# Varying a minibinder against a Streptomyces methyltransferase

Our target was methyltransferase type 11 from Streptomyces, possibly a single domain of it.

Target sequence: MTPTPTATLVARDWAEIQERMLVPLYEAVYDRLEVGPGNRLLGLDCGAGLALLLAAGRGALATGVEPDPARRALARERLLEVMAAPPAPRVPYDVLLAFSPRPAELALALPAVRRGGAVVLADWGPAERCTVPQVLGGGPVARDLDAAVEAAGLVPDGSGRVFCPFGYADVDSAVRGLLSTGLYRCADPALAEKELAEALHPYERGDGAVWLPNIFRYVIARMA

Starting binder: MSEERREELLKKLEELIGEFPEDGNKEFAYYLFKKIFESYIKHHPNVTLEEFEEFMRLLMFIR

Co-folded model of the target and the binder:
Amino acid sequence: MTPTPTATLVARDWAEIQERMLVPLYEAVYDRLEVGPGNRLLGLDCGAGLALLLAAGRGALATGVEPDPARRALARERLLEVMAAPPAPRVPYDVLLAFSPRPAELALALPAVRRGGAVVLADWGPAERCTVPQVLGGGPVARDLDAAVEAAGLVPDGSGRVFCPFGYADVDSAVRGLLSTGLYRCADPALAEKELAEALHPYERGDGAVWLPNIFRYVIARMA
Amino acid sequence: MSEERREELLKKLEELIGEFPEDGNKEFAYYLFKKIFESYIKHHPNVTLEEFEEFMRLLMFIR
């Protein structure tokens, strides 16, 4: 299926502006799990594949799942193996990454993870510690990751918090980046841009850059 | 990896960050990619300048 021109532009804003904001989160998780040679990693909703590249840069074999064809095409431009749906591999994965997991997507991917394999869930930290949800008008609401681990039948094995500031060149870039997330739900694009720009101005620095401090939370669980 | 080689790679990283488009924050890019750089050279002690540049361009999504 060929992506629409609008979907392609949104995916390119994601890849070129927004996706890198999560680098501190991915690096912290990879440090904690000691991701490197010998690891086989599957990334859910991998976007344009930055998390996969980071794992590959540590020597891991990384594969992604991205249902959106526009984002998947960009991941393939990065020379990454990315599929539309979770695979049934001959050799199971030992690490599964799931940012902001939906229960059904997690459930479909879990059979590909070996017993004792790591399953990492991540989402926004507490709302009072995150600027982006405030700029977006009180959403998104962080999911209860501990409940998600329990519901999926996984064994808890630790958690952490990570400072992930979002940094942008200017307000216009911040608006494009934030809109590319799909987290701001407004039917009128021009109104959405205006409202976001107004909400972002208090965070504008003297040089025009915008920095939005956020805390993210991750949990590590194991396949039973 | 020698300190001289490490400095050569870091200089290349700084050059690549200089190629960031106007919609990217170069100070923030340095913050992020310096962390990645330290991890990458640890895992690739024999990387060539060409190999390093190729990988960083994929990460930064620049051509």
């Amino acid at each position: 299926m060929t992506p629409t021109p609008t979907a392609t532009l949104v995916a390119r804003d994601w890849a070129e502006i927004q996706e890198r904001m999560l680098v501190p989160l991915y690096e912290a998780v990879y440090d904690r799990l000691e991701v490197g040679p010998g690891n086989r990693l599957l990334g859910l909703d991998c976007g344009a594949g930055l998390a996969l590249l980071l794992a590959a840069g540590r020597g891991a074999l990384a594969t992604g799942v991205e249902p959106d064809p526009a984002r998947r095409a960009l991941a393939r431009e990065r020379l990454l193996e990315v599929m539309a749906a979770p695979p049934a591999p001959r050799v199971p994965y030992d690490v599964l990454l799931a940012f902001s997991p939906r229960p059904a997507e997690l459930a479909l991917a879990l059979p590909a993870v070996r017993r004792g394999g790591a399953v990492v869930l991540a989402d926004w930290g507490p709302a009072e510690r995150c600027t982006v949800p405030q700029v977006l008008g009180g959403g998104p609401v962080a999911r209860d990751l501990d409940a998600a681990v329990e519901a999926a039948g996984l064994v808890p094995d630790g958690s952490g918090r990570v400072f992930c500031p979002f940094g942008y060149a200017d307000v216009d870039s911040a608006v494009r980046g934030l809109l590319s997330t799909g987290l701001y739900r407004c039917a009128d694009p021009a109104l959405a841009e205006k409202e976001l720009a107004e909400a972002l101005h208090p965070y504008e620095r003297g040089d025009g850059a915008v920095w939005l401090p956020n805390i993210f939370r991750y949990v590590i669980a194991r396949m039973a | 990896m020698s300190e001289e080689r490490r400095e050569e790679l870091l200089k290349k990283l700084e050059e690549l960050i200089g190629e960031f488009p106007e919609d990217g924050n170069k100070e923030f890019a340095y913050y992020l990619f310096k962390k990645i750089f330290e991890s990458y050279i640890k895992h690739h002690p024999n990387v060539t300048l060409e190999e390093f540049e190729e990988f960083m361009r994929l990460l930064m999504f620049i051509r």

Every structure and binding outcome here was predicted by computation rather than measured.

## Step 1: D23N and I36V

We began with D23N and I36V. The binder's loop residue D23 touched target I17 and formed a salt bridge with R176, but sat near the negative E16. Binder I36, in helix 2, touched target V23 and L54.

The modelled interaction got stronger, and this variant became the current lead. N23 kept target I17 and gained a backbone hydrogen bond to S173, while V36 kept only L54. Less repulsion or less bulk might have helped.

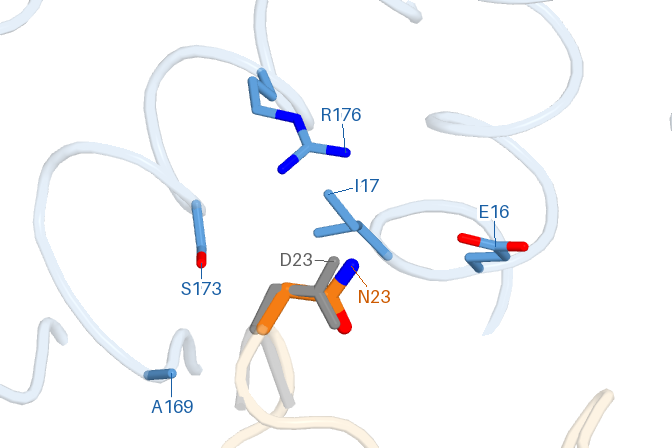
D23N beside target E16, I17, S173 and R176, with the old side chain gray, the new one orange and target residues blue. These views use one predicted model apiece and draw its polar contacts as dashes; the text follows the consensus of the predictions, so the two can differ.

## Step 2: H44N

Next came H44N, at a loop histidine that hydrogen-bonded to the backbone of target G57. This change was predicted to be helpful and was carried forward. Asparagine made the same bond, so the contacts did not explain the gain; perhaps the smaller amide fitted more easily.

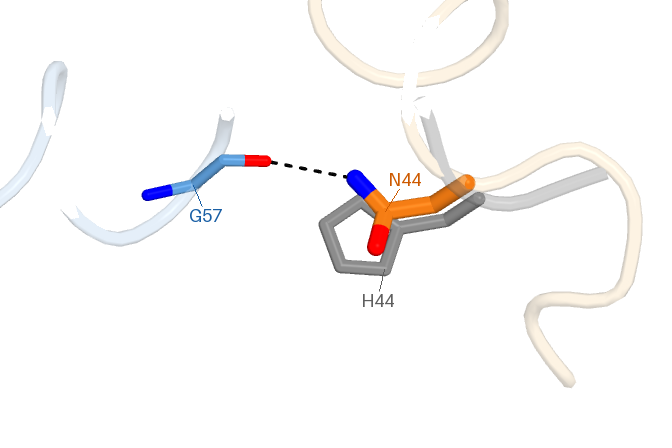
H44N beside target G57.

## Step 3: Y40F, L59E and F61W

Binder Y40 touched target G57. From helix 3, L59 met the target leucines L50, L53 and L54, while loop residue F61 lay against target A15, E16, L74 and R78.

With Y40F, L59E and F61W, the design ranked about the same and was set aside. E59 lost target L54, while W61 added target E77 and a hydrogen bond to A15's backbone. Gains and losses may have cancelled.

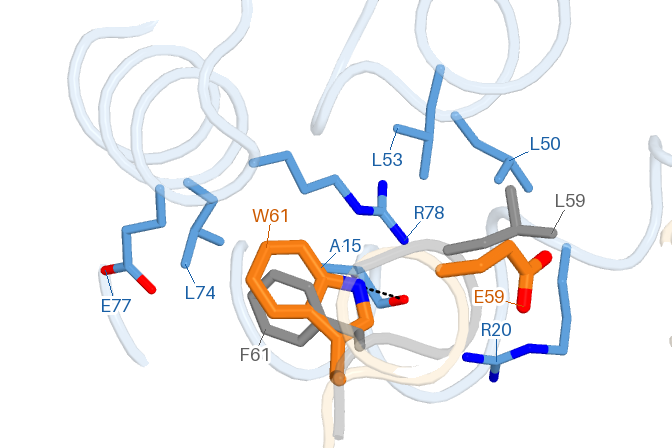
F61W and L59E with target A15, L50, L53, E77 and R78.

## Step 4: E22D, F28L and N44I

Binder E22 only grazed target A169, and N44 bonded to target G57. F28, in helix 2, nestled among target M21, P165, F166, G167 and W211.

Together, E22D, F28L and N44I were predicted to weaken binding and were dropped. L28 no longer reached target P165 or F166, and I44 lost the hydrogen bond. Either an underfilled pocket or the missing polar group could have been responsible.

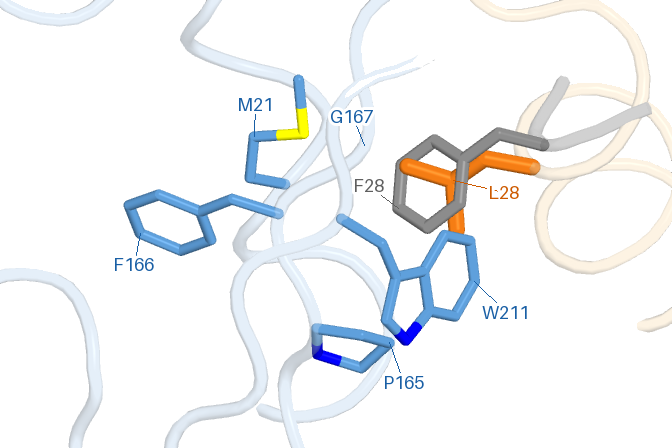
F28L among target M21, P165, F166, G167 and W211.

## Step 5: N23D

N23D put aspartate back where asparagine contacted target I17 and S173. Predicted binding hardly moved, so the current lead kept N23. D23 lost target I17, retained the S173 bond and regained the R176 salt bridge. That suggested the gain in step 1 owed more to I36V.

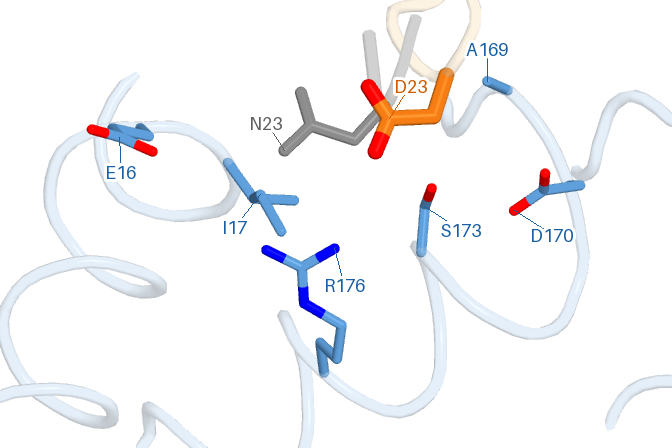
N23D near target E16, I17, S173 and R176.

## Step 6: F20W, Y40S and L59F

In the binder, loop residue F20 rested on target R20, Y40 on target G57, and L59 on the target leucines. Combining F20W, Y40S and L59F gave a poorer predicted binder, which was discarded.

W20 kept its partner, S40 had no steady contact, and F59 traded target L53 for V23. Losing the ring at 40 or crowding the leucine patch were both plausible causes.

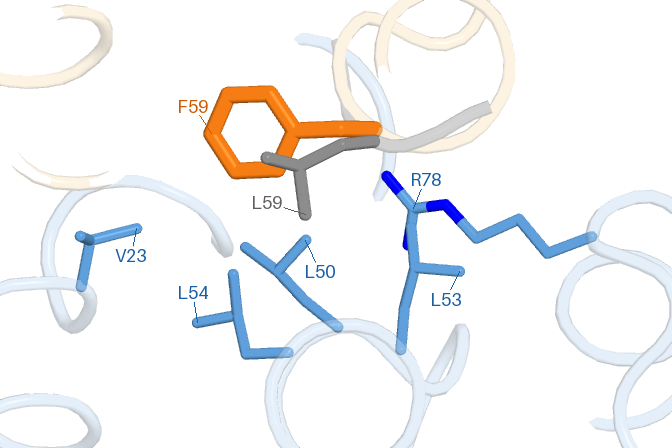
L59F with target V23, L50, L53, L54 and R78.

## Step 7: F20L, H43F and F61V

F20L and F61V removed the rings lying against target R20 and the surface around E16, while H43F replaced a helix 2 histidine touching target R58. The set was predicted to be harmless but was not kept.

L20 merely brushed target R20, V61 retained only target E16, and F43 added target P37. New helix 2 contacts may have offset the losses.

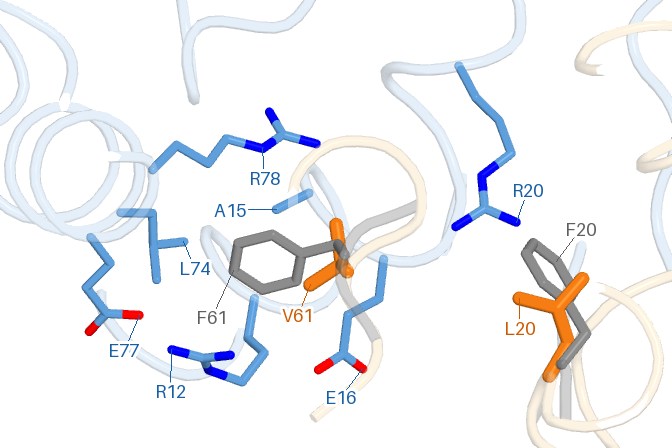
F61V and F20L with target A15, E16, R20, L74 and R78.

## Step 8: H43N and L59V

H43N and L59V shortened the side chains facing target R58 and the leucine patch, respectively. The ranking was essentially unchanged, and the current lead stayed. Both new residues kept their partners, suggesting that neither site needed the extra size.

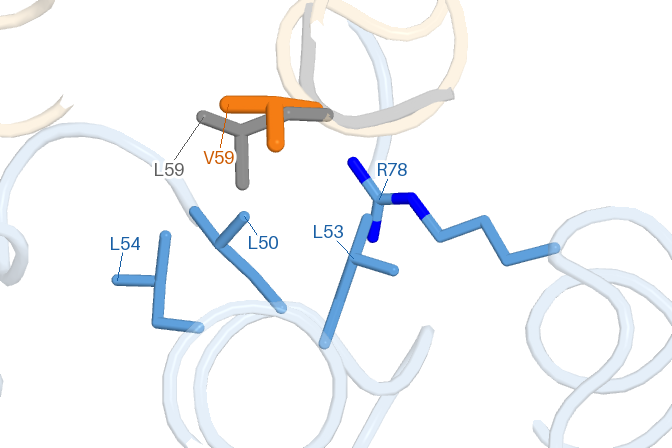
L59V beside target L50, L53, L54 and R78.

## Step 9: V36W and S39D

In helix 2, V36 touched target L54, and S39 hydrogen-bonded to target E27 and R58. With V36W and S39D, the modelled interaction got weaker, and the pair was rejected.

W36 still met target L54. D39 formed a salt bridge with target R58, but sat close to the target's acidic E27 and D31. Repulsion may have outweighed that bridge, although tryptophan's bulk could also have hurt.

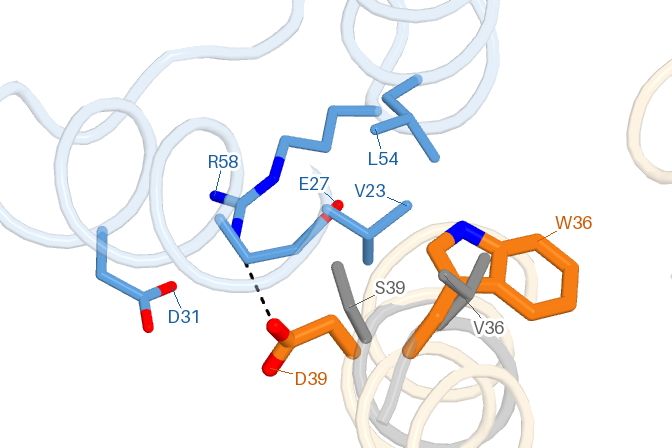
S39D and V36W with target E27, D31, L54 and R58.

## Step 10: G24A

G24A added a methyl group to a loop glycine that skimmed target A169. It was predicted to be harmless, though it was not adopted. Alanine only brushed target R20 and A169, probably too lightly to matter here.

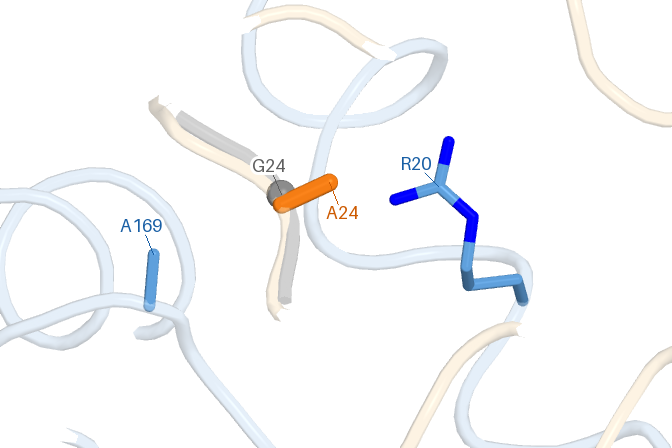
G24A near target R20 and A169.

## Step 11: L32Q, F55V and L59F

Binder L32 lay against target R20 and P24, F55 against target L53 and G57, and L59 against the leucine patch. The variant with L32Q, F55V and L59F ranked worse and was dropped.

Q32 exchanged target P24 for V23, V55 lost steady contact, and F59 kept only L53 of the target leucines. Binder F28 also lost part of its pocket, so eroded hydrophobic packing seemed the likely cause.

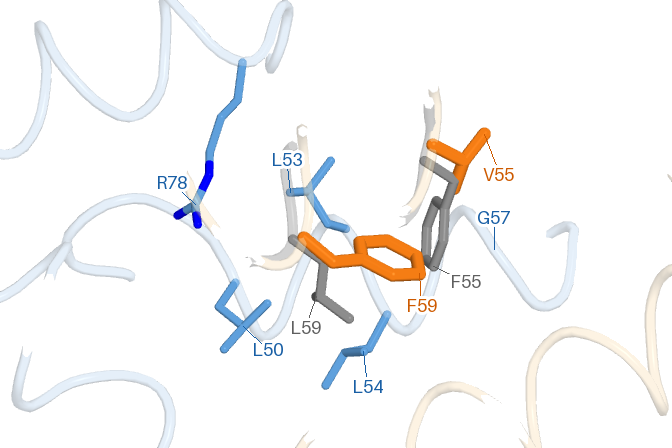
L59F and F55V with target L50, L53, L54 and G57.

## Step 12: N23D, L32E and L59V

This step combined N23D, beside target I17 and S173, with L32E, beside target R20 and P24, and L59V at the leucine patch. The modelled interaction held about level, leaving the current lead in place.

D23 and E32 formed salt bridges with target R176 and R20, respectively. These perhaps compensated for V59 losing target L54 and F28 losing target M21 and P165.

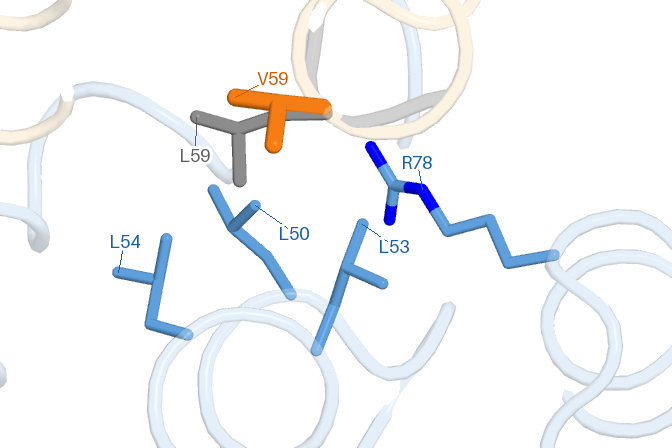
L59V with target L50, L53, L54 and R78.

## Step 13: F20L, S39T and L59V

Here F20L, at target R20, and L59V, at the leucine patch, accompanied S39T, whose serine bonded to target E27 and R58. The result was a comparable predicted binder and was not retained.

L20 and V59 loosened their contacts. T39 still bonded to target E27 and touched R58, so a small neutral hydroxyl side chain appeared to suit that charged spot.

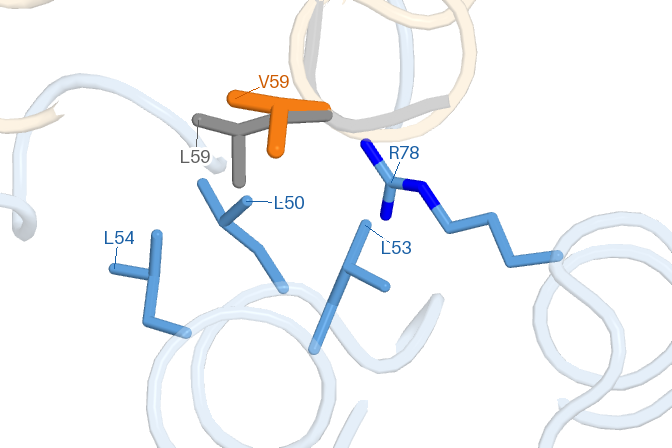
L59V facing target L50, L53, L54 and R78.

## Step 14: Y40F and F61N

Y40F removed the hydroxyl from the ring on target G57, and F61N replaced the ring touching target A15, E16, L74 and R78. The pair was predicted to be harmless, and the current lead stood.

F40 kept its contact, whereas N61 made only glancing ones. For all its neighbours, the ring at 61 apparently contributed little.

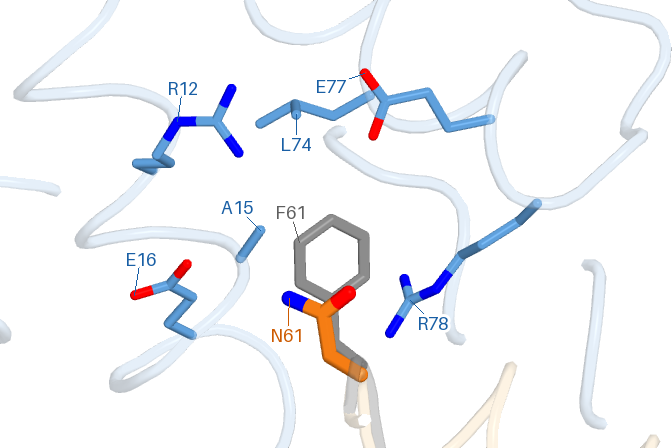
F61N near target A15, E16, L74 and R78.

## Step 15: N23D and Y40F

N23D and Y40F were then paired, at residues contacting target I17 and S173, and target G57. The design ranked much as before, and neither was kept. D23 exchanged target I17 for the R176 salt bridge, and F40 stayed on target G57, suggesting that tyrosine's hydroxyl was dispensable.

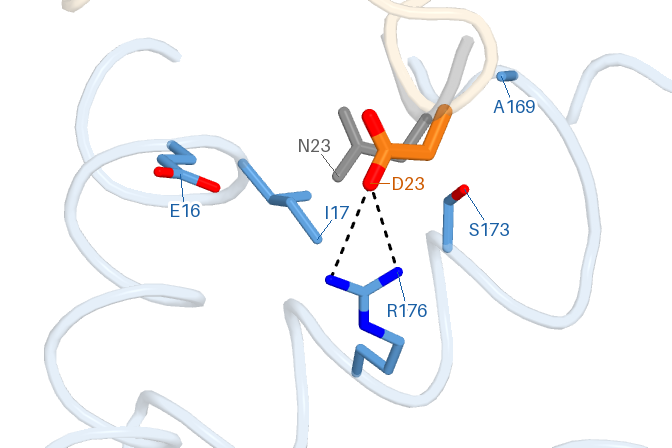
N23D with target E16, I17, S173 and R176.

## Step 16: N23M, L32W and H43D

Binder N23 met target I17 and S173, L32 met target R20 and P24, and H43 met target R58. The changes N23M, L32W and H43D were predicted to be harmful together and were abandoned.

M23 left its partners for target R20, while D43 stayed on target R58. W32 spread onto target M21 and G167, and F28 lost target M21 and P165. Tryptophan may have displaced F28, though the lost hydrogen bond at 23 offered another explanation.

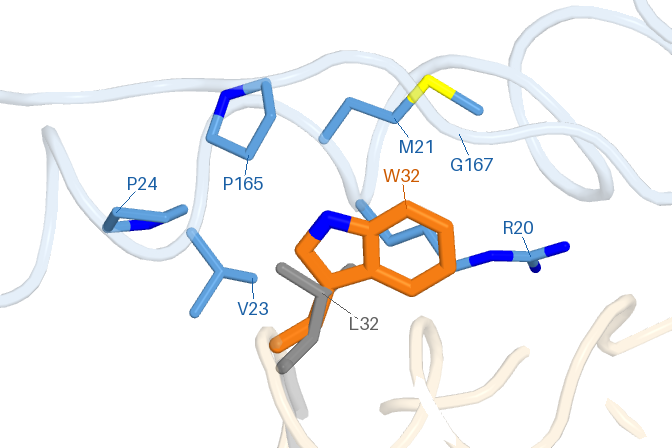
L32W among target R20, M21, P24, P165 and G167.

## Step 17: F20L, G24A and L59V

F20L, G24A and L59V altered the ring on target R20, the glycine near target A169 and the leucine on the hydrophobic patch. The combination was predicted to strengthen binding and became the current lead.

L20 and A24 made only light contact, and V59 kept all its partners. Binder K35 and V36 gained target P24 and V23, but they had done so in step 7 without benefit. Each change had also appeared in a neutral variant, so they may have acted jointly, in a way the contacts did not explain.

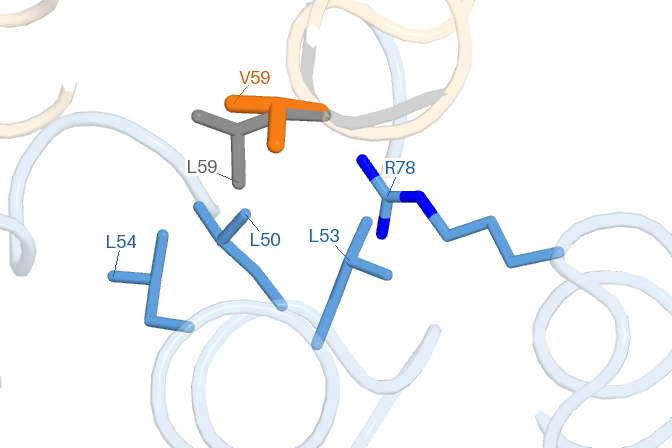
L59V against target L50, L53, L54 and R78.

## Step 18: A24I and N25Y

A24I and N25Y enlarged two loop residues, one grazing target R20 and A169, the other touching target Y168. Predicted binding stayed about the same, so neither was adopted.

I24 reached target I17 as N23 lost it. Y25 added target G167, A169 and A209, plus a hydrogen bond to R205. Why this broader contact brought no gain was unclear.

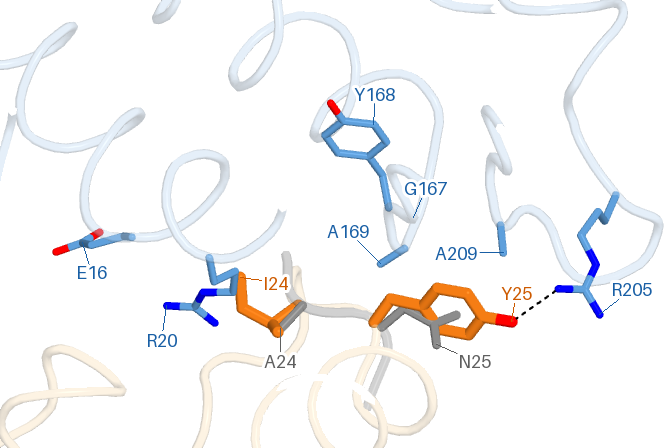
N25Y and A24I with target G167, Y168, A169, R205 and A209.

## What this target wanted from a binder

The best design came from step 17 and was a far better predicted binder than the start. It carried F20L, D23N, G24A, I36V, H44N and L59V, and its interface was modelled with confidence.

Final binder: MSEERREELLKKLEELIGELPENANKEFAYYLFKKVFESYIKHNPNVTLEEFEEFMRLVMFIR

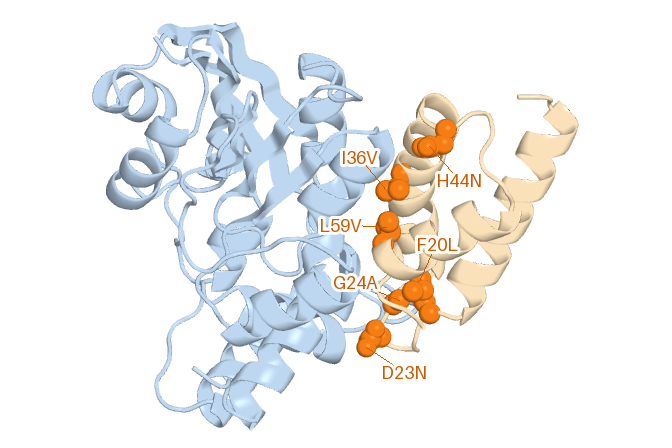
The final complex, with the target pale blue, the binder pale orange and side chains that differ from the start as orange spheres.

So what did the predictions favor? They favored a hydrophobic core of contacts: an aromatic F28 in the target pocket around M21 and W211, F55 against target L53 and G57, and compact valines at 36 and 59 on the surface around target L54. Beside these, they favored a small hydroxyl side chain at 39 near target E27 and R58, plus a ring at 40 and asparagine at 44 facing target G57. Binder positions 20, 43 and 61 were more permissive, and 23 accepted asparagine or aspartate.

The changes to avoid appeared only in combinations, so each remained a suspect: large aromatics at 32, 36 or 59, an acid at 39, nonpolar replacements at 23 or 44, and loss of the rings at 28, 40 or 55. Extra contacts or salt bridges alone did not ensure stronger predicted binding.